The target was a bacterial DUF5679 domain-containing protein.

Target sequence: MAILNFPEFTRDSDEFWAAIPMQYREQILSNVFCSRCREAVEIVDYSDAIIKGDLLLKGKCATCGHDVARLVEGS

Starting nanobody, numbered sequentially along the chain: QVQLVETGGGLVQPGGSLRLSCTASGFTVGLADLHWVRQAPGKGLEWLSGIASFIDKTFYADSVKGRFTISRDNAKNTLYLQMNSLQPDDTAVYFCAKERVGITGVAEYYWGQGTQVTVSS

Structure prediction before any mutation:
Amino acid sequence: MAILNFPEFTRDSDEFWAAIPMQYREQILSNVFCSRCREAVEIVDYSDAIIKGDLLLKGKCATCGHDVARLVEGS
Amino acid sequence: QVQLVETGGGLVQPGGSLRLSCTASGFTVGLADLHWVRQAPGKGLEWLSGIASFIDKTFYADSVKGRFTISRDNAKNTLYLQMNSLQPDDTAVYFCAKERVGITGVAEYYWGQGTQVTVSS
């Protein structure tokens, strides 16, 4: 019996993110506060998700590796 | 409409304690990045504390670390600042603020009208 892999089609967050012009995506990724560094840092290794119509990015501080997040409000 | 209303200020003696409340409407406190800021008479704004709700992190300015504690109650949609060991130089109007970042990546802030805290003998 073959094991079937079904694609997950939860692409609303990917579409939200991709629709943002690249210049603004770069600004969003570098305007994330890191509590350890106490300044805006770049977020890396991030995932995206939709929360009540807004885009949530969760990942790591590029400088120190601590958890960081950025909520991007669509409205 | 996003609205923030600060309460709980008042007159307190040095060494005393107060708890400030910031009641929010138009957004969910548990899903927002929120801050406490104060303005002493004749001074600029001073950031005190923040909470990054999605990663459950709190952070504090050195001037208040160990004395102030930020917290929230999601059922009441309310942010708190517990202030202990208050001194006269903590006298200020205290504001809560909601950080908003839109698709351009520029941060904007929504503020309450503030609550006065006066520390005096």

Nothing here rests on binding measurements, as every structure and outcome was predicted.

The first design made the mutation K57→D in the binder's CDR2, where lysine had only grazed target H66. Once it was made, the binder was predicted to grip the target far more tightly than the starting nanobody did. D57 hydrogen-bonded to target S35 and H66 and rested against the histidine, suggesting that a short hydrogen-bond acceptor suited this polar spot better than a long, positive side chain. Elsewhere, binder T28 gained a hydrogen bond to target K52, and binder F54 traded target L71 for K58. This design became the running best.

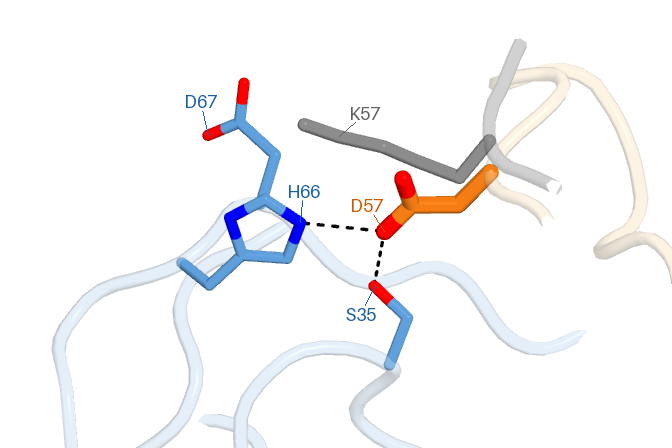
K57→D near target S35, H66 and D67, with the old side chain gray, the new one orange and target residues blue. Each close-up shows one of several predicted models, with close polar atoms joined by dashes; the discussion ignores those that don't recur across predictions.

The next design tried V101→T in CDR3. The valine had lain against target R70 and shared a backbone hydrogen bond with target E73. Predicted affinity fell sharply relative to the running best. No reliable bound structure emerged, but since threonine is nearly valine's shape, its hydroxyl may have been unwelcome where a methyl group had sat.

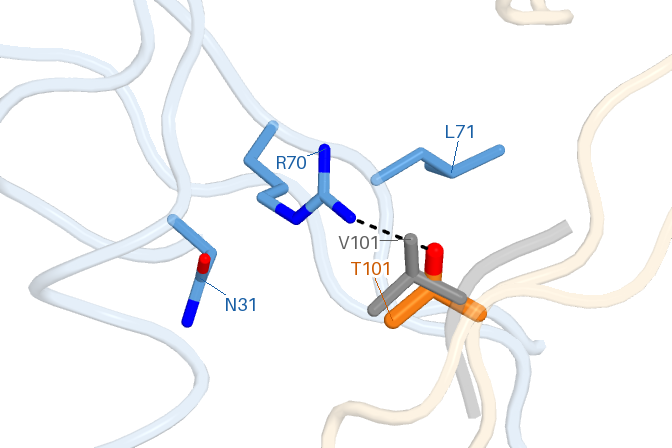
V101→T beside target N31, R70 and L71.

D57→S replaced the aspartate that hydrogen-bonded to target S35 and H66. With it, the modelled binder appeared to bind less tightly than the running best. Serine kept the bond to S35 but lost H66, so aspartate's extra reach or its charge probably mattered.

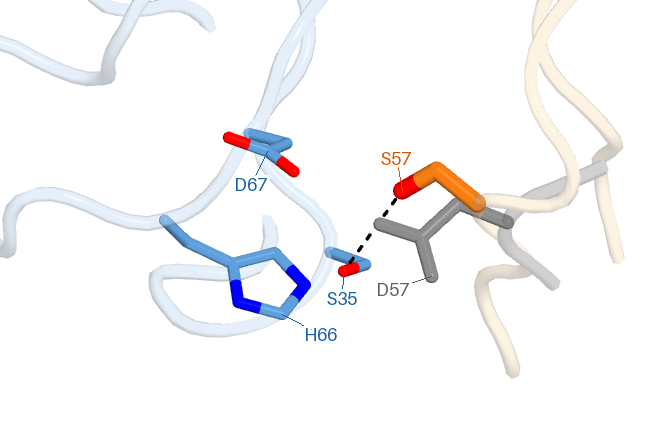
D57→S with target S35, H66 and D67.

D57→W and V101→A came together, changing the binder's partner for target S35 and H66 and its valine against target R70. Carrying both, the binder formed a predicted interaction far weaker than that of the running best. Its position on the target was uncertain. Tryptophan may have crowded a polar site and alanine may have left a gap, but their effects could not be separated.

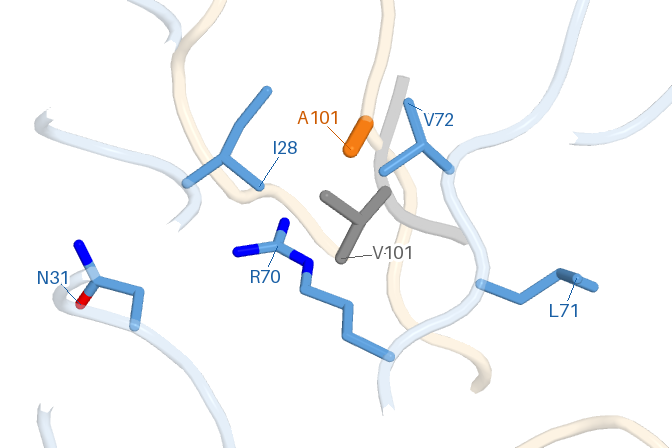
V101→A among target I28, N31, R70, L71 and V72.

A52→N changed a CDR2 alanine that had no lasting contact with the target. In the prediction, it made for a better binder. N52 only brushed target A69, while binder F54 regained target L71 in place of K58, binder I55 met target D67, and binder T28 lost its bond to target K52. Asparagine may have helped seat the loop, though these contacts did not clearly explain the gain. The running best now carried D57 and N52.

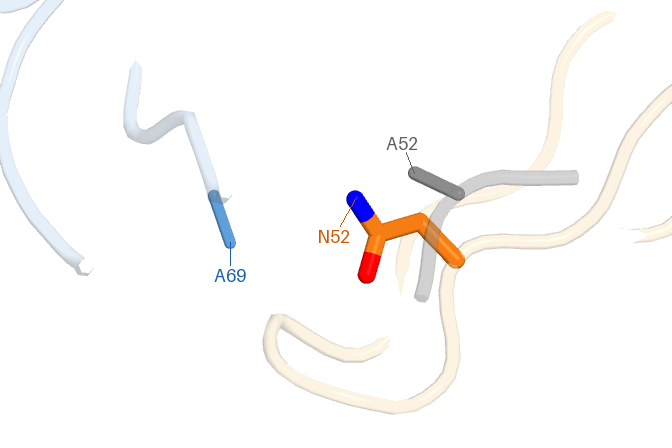
A52→N next to target A69.

T104→E altered a CDR3 residue that leaned on target Y24 and hydrogen-bonded through its backbone to target Q27. After this mutation, the binder was expected to grip about as tightly as the running best did. Glutamate preserved both contacts with these helix residues, suggesting that neither required threonine. The mutation was not carried forward.

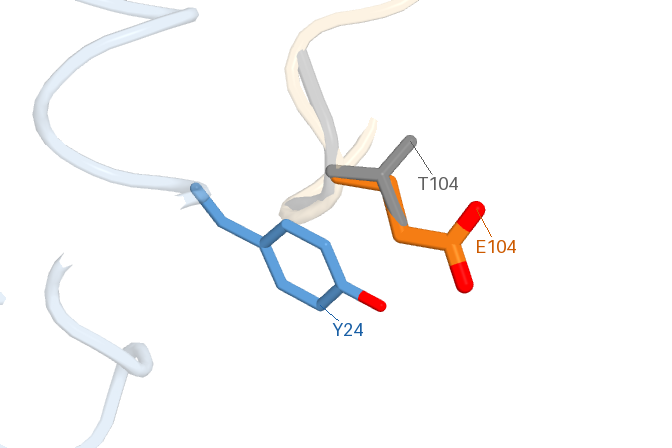
T104→E beside target Y24.

D57→S was then paired with K98→Y. The aspartate had bonded to target S35 and H66, and the CDR3 lysine had formed a salt bridge with target E73. Computed affinity dropped far below that of the running best, and the binder could not be placed reliably. Serine alone had cost less in an earlier background, hinting that removing the positive charge opposite E73 added to the damage.

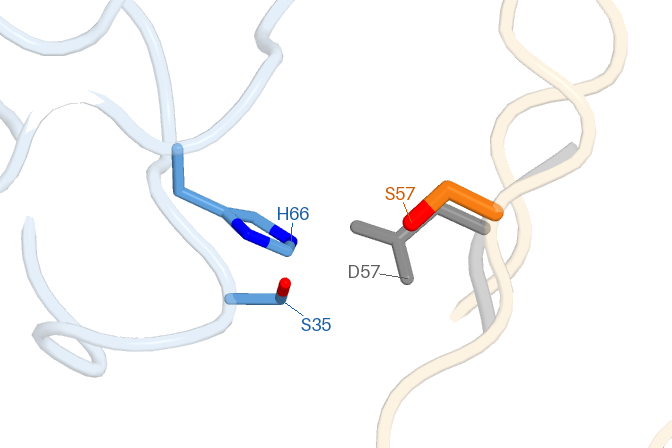
D57→S near target S35 and H66.

Another design combined F54→Y with R100→K. In CDR2, F54 had nestled against target L56 and L71; in CDR3, R100 had lain along target E73 and hydrogen-bonded to the backbone of target S75. With the pair, the modelled binder appeared to bind less tightly than the running best. Both replacements kept those contacts, Y54 added target A69, and binder I55 exchanged target D67 for K58. The contacts offered no clear explanation, although a hydroxyl can be costly to bury beside leucines.

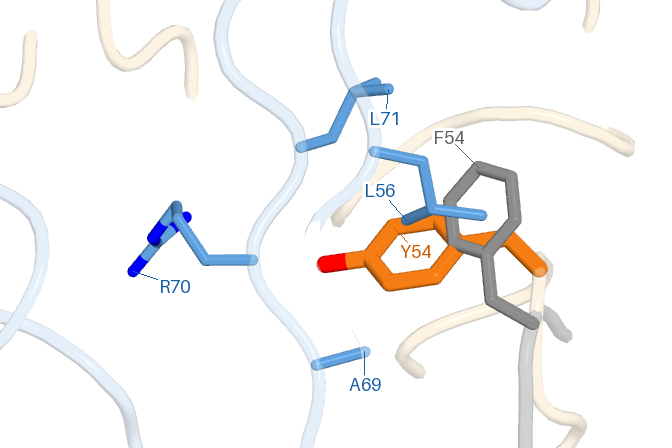
F54→Y among target L56, A69, R70 and L71.

G102→Y put an aromatic ring on a CDR3 glycine that had lightly touched target I28, V72 and E73. Carrying it, the binder formed a weaker predicted interaction than the running best. Y102 reached target G74 and S75, but binder G105 lost its backbone bond to target N31 and binder F59 came away from target S35. Making room for the ring probably disturbed the fit elsewhere.

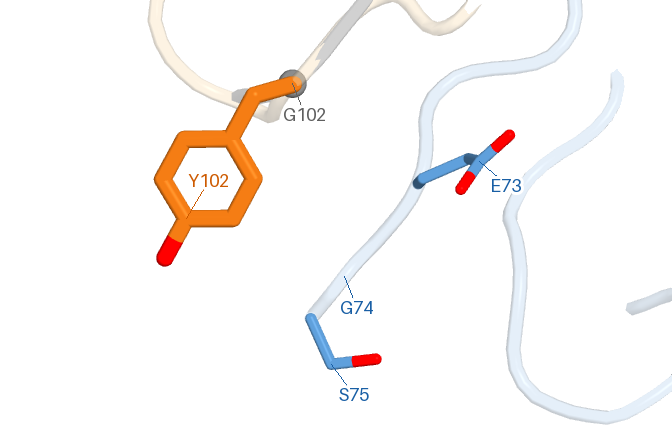
G102→Y with target E73, G74 and S75.

L31→W and T104→I changed the CDR1 leucine resting on target I51 and K52 and the threonine beside target Y24 and Q27. Together they made for a worse predicted binder than the running best. I104 retained the threonine's contacts, whereas W31 kept target I51 but left K52 for L56 and L71. Leaving the lysine may have mattered, but neither mutation was tested alone.

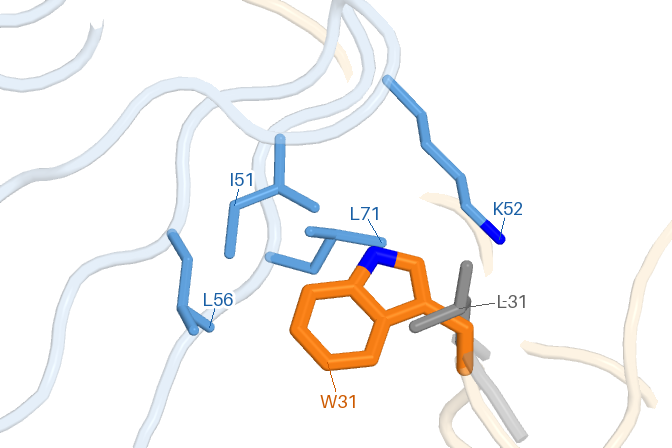
L31→W among target I51, K52, L56 and L71.

G105→Y replaced the CDR3 glycine whose backbone hydrogen-bonded to target N31. Once it was made, the binder was predicted to grip more loosely than the running best did. Tyrosine pressed against target Q27, I28 and N31, but binder D33 lost its salt bridge with target R70, and binder T104 its backbone bond to target Q27. As at binder position 102, new packing seemed to come at the expense of existing polar contacts.

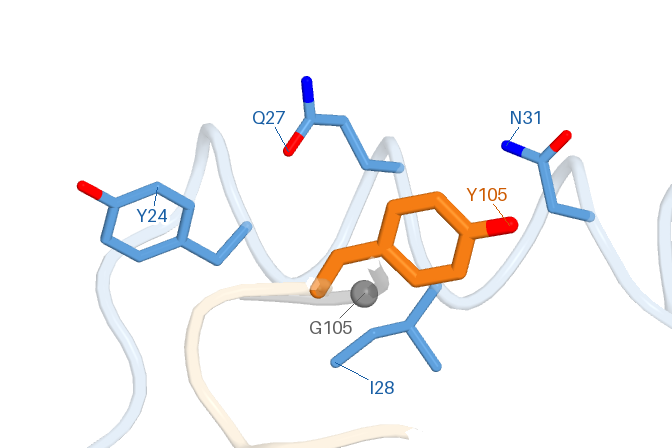
G105→Y near target Y24, Q27, I28 and N31.

R100→I removed the arginine that ran along target E73 and bonded to the backbone of target S75. Predicted affinity decreased steeply, with the running best as reference. Isoleucine still touched E73, but its side chain could not donate a hydrogen bond to S75. That bond, and a positive charge near the target's glutamate, were the likely missing pieces.

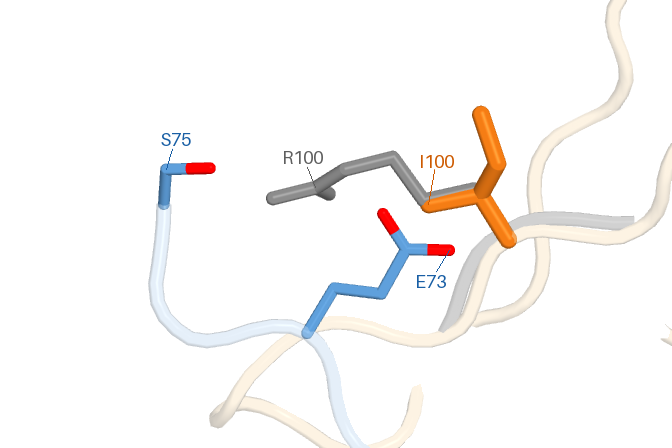
R100→I beside target E73 and S75.

F54→W and G105→L enlarged both the ring against target L56 and L71 and the glycine bonded to target N31. With these mutations, the binder appeared in the prediction to bind far less tightly than the running best. There was no trustworthy complex to inspect. Crowding at either site was plausible, and would agree with the earlier designs that placed tyrosine at these positions.

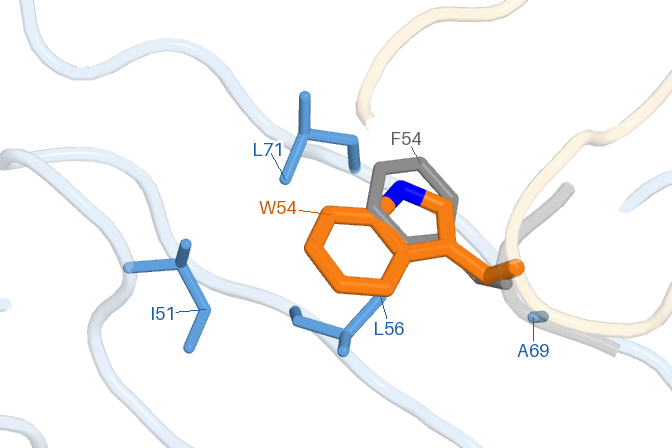
F54→W among target I51, L56, A69 and L71.

L31→E and A107→T changed the leucine against target I51 and K52 and a CDR3 alanine that just reached target N31. Carrying both, the binder formed a stronger predicted interaction than the running best. E31 kept the leucine's packing and added a salt bridge with target K52, while T107 hydrogen-bonded to target N31. Each gave an existing neighbour a polar partner, so either or both could have helped. They joined D57 and N52 in the running best.

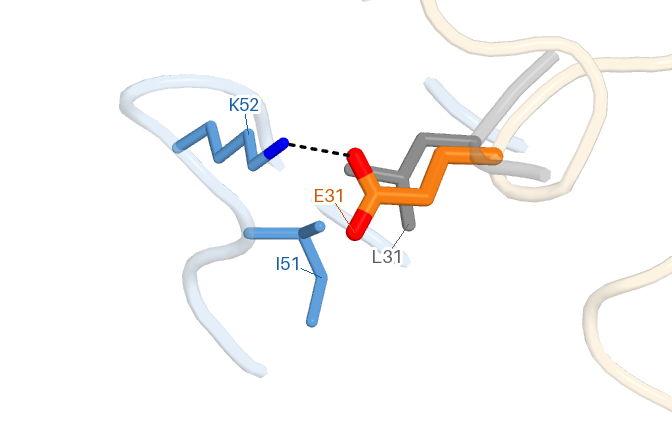
L31→E beside target I51 and K52.

T28→S and V101→L altered a CDR1 threonine that skimmed target K52 and the valine contacting target R70 and E73. The pair made for a worse binder than the running best, as computed. Both positions kept their contacts, but target R70 lost its salt bridge with binder D33 and gained a hydrogen bond with binder T107. The longer leucine may have nudged that arginine, though this design alone could not assign the cause.

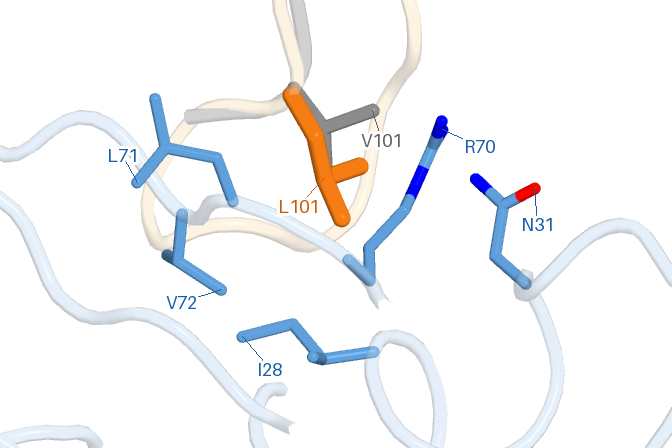
V101→L among target I28, N31, R70, L71 and V72.

G102→L and T104→R replaced the glycine close to target I28, V72 and E73 and the threonine contacting target Y24 and Q27. Once both were made, the binder was expected to grip far more loosely than the running best did. L102 gained no firm contact. R104 stayed against target Y24, but its backbone bond to target Q27 was gone, as was that from binder G105 to target N31. The added bulk or charge probably shifted this stretch of CDR3.

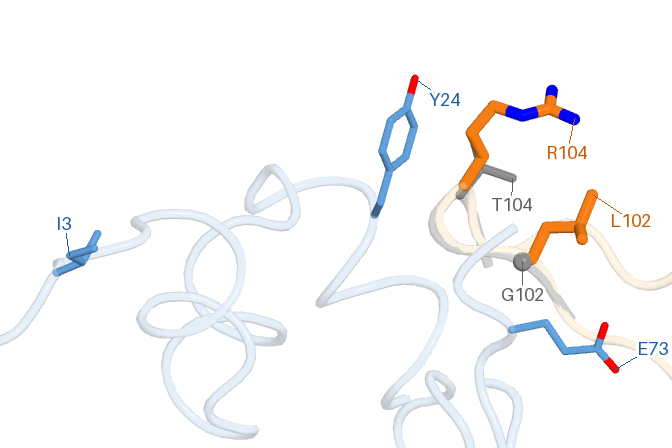
T104→R and G102→L with target I3, Y24 and E73.

V101→L was also made alone, again replacing the valine that lay on target R70 and paired with the backbone of target E73. Predicted affinity fell far below that of the running best. Leucine kept both contacts and added target I28, but binder T104 lost its backbone bond to target Q27. Leucine was therefore unfavorable without T28→S, perhaps because it was too large for the space. The contacts did not explain why the pair had cost less.

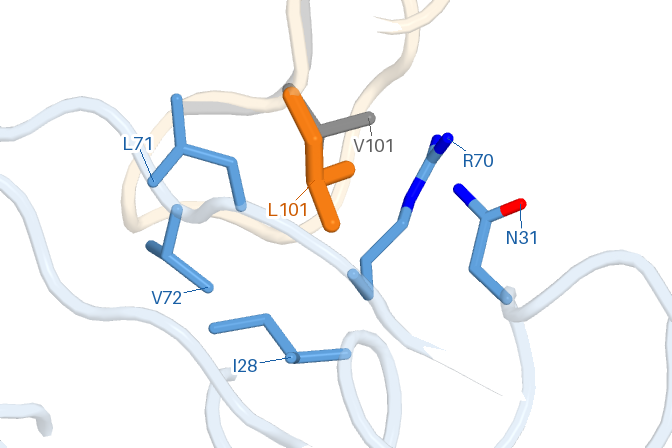
V101→L with target I28, N31, R70, L71 and V72.

V101→F and T107→L changed that same valine on target R70 and the threonine bonded to target N31. With both, the modelled binder appeared to bind less tightly than the running best. F101 kept the valine's contacts and spread onto target I28, N31 and V72, while L107 lost the hydrogen bond. Binder E31 and R100 also lost their packing against target K52 and E73, respectively. The ring's bulk, the missing hydroxyl or both could have been responsible.

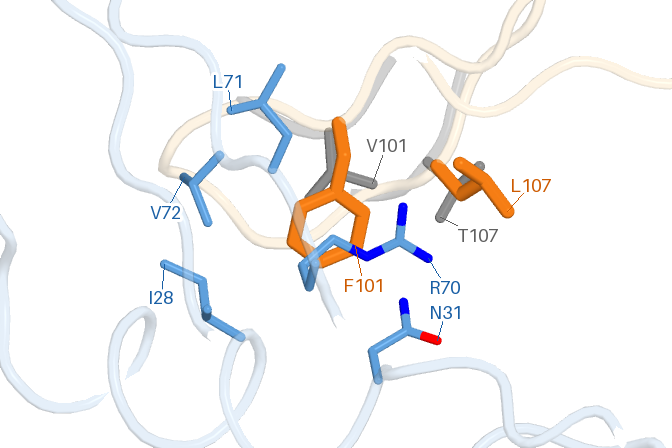
V101→F and T107→L among target I28, N31, R70, L71 and V72.

The best design overall carried L31→E, A52→N, K57→D and A107→T, and was predicted to bind far better than the starting nanobody.

Final sequence: QVQLVETGGGLVQPGGSLRLSCTASGFTVGEADLHWVRQAPGKGLEWLSGINSFIDDTFYADSVKGRFTISRDNAKNTLYLQMNSLQPDDTAVYFCAKERVGITGVTEYYWGQGTQVTVSS

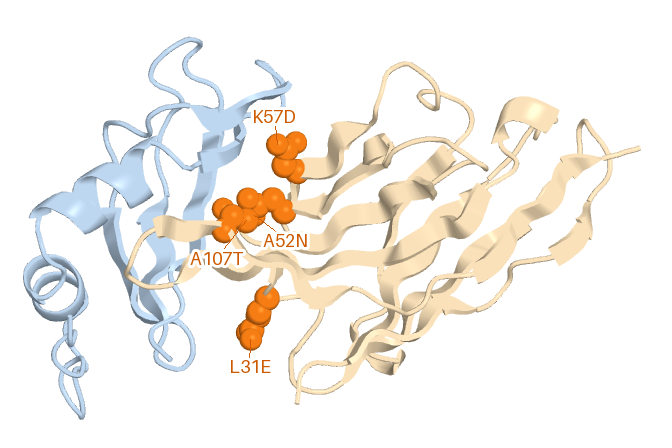
The whole final complex, with the target pale blue, the binder pale orange and side chains that differ from the start as orange spheres.

The predictions favored a binder that met this target's polar groups with complementary side chains. The clearest case was aspartate at binder position 57, facing target S35 and H66. Asparagine was favored at 52, where it bonded to the backbone of target A69 in the final complex, and binder E31 and T107 were favored as a pair, opposite target K52 and N31. Arginine remained the preferred residue at 100, reaching the backbone of target S75. Salt bridges also joined binder D33 and E99 to target R70, binder K98 to target E73, and binder D62 to target R38, though none was tested in isolation.

For nonpolar contacts, the predictions favored fit over size: phenylalanine at binder position 54 against target L56 and L71, and valine at 101 against target R70. Binder I55, F59 and I103 supplied further packing but were never varied. Glycine was preferred at 102 and 105, while 104 accepted threonine or glutamate. The changes to avoid were a polar or larger residue at 101, a nonpolar one at 100, and added CDR3 bulk that cost the loop its backbone hydrogen bonds to target Q27 and N31.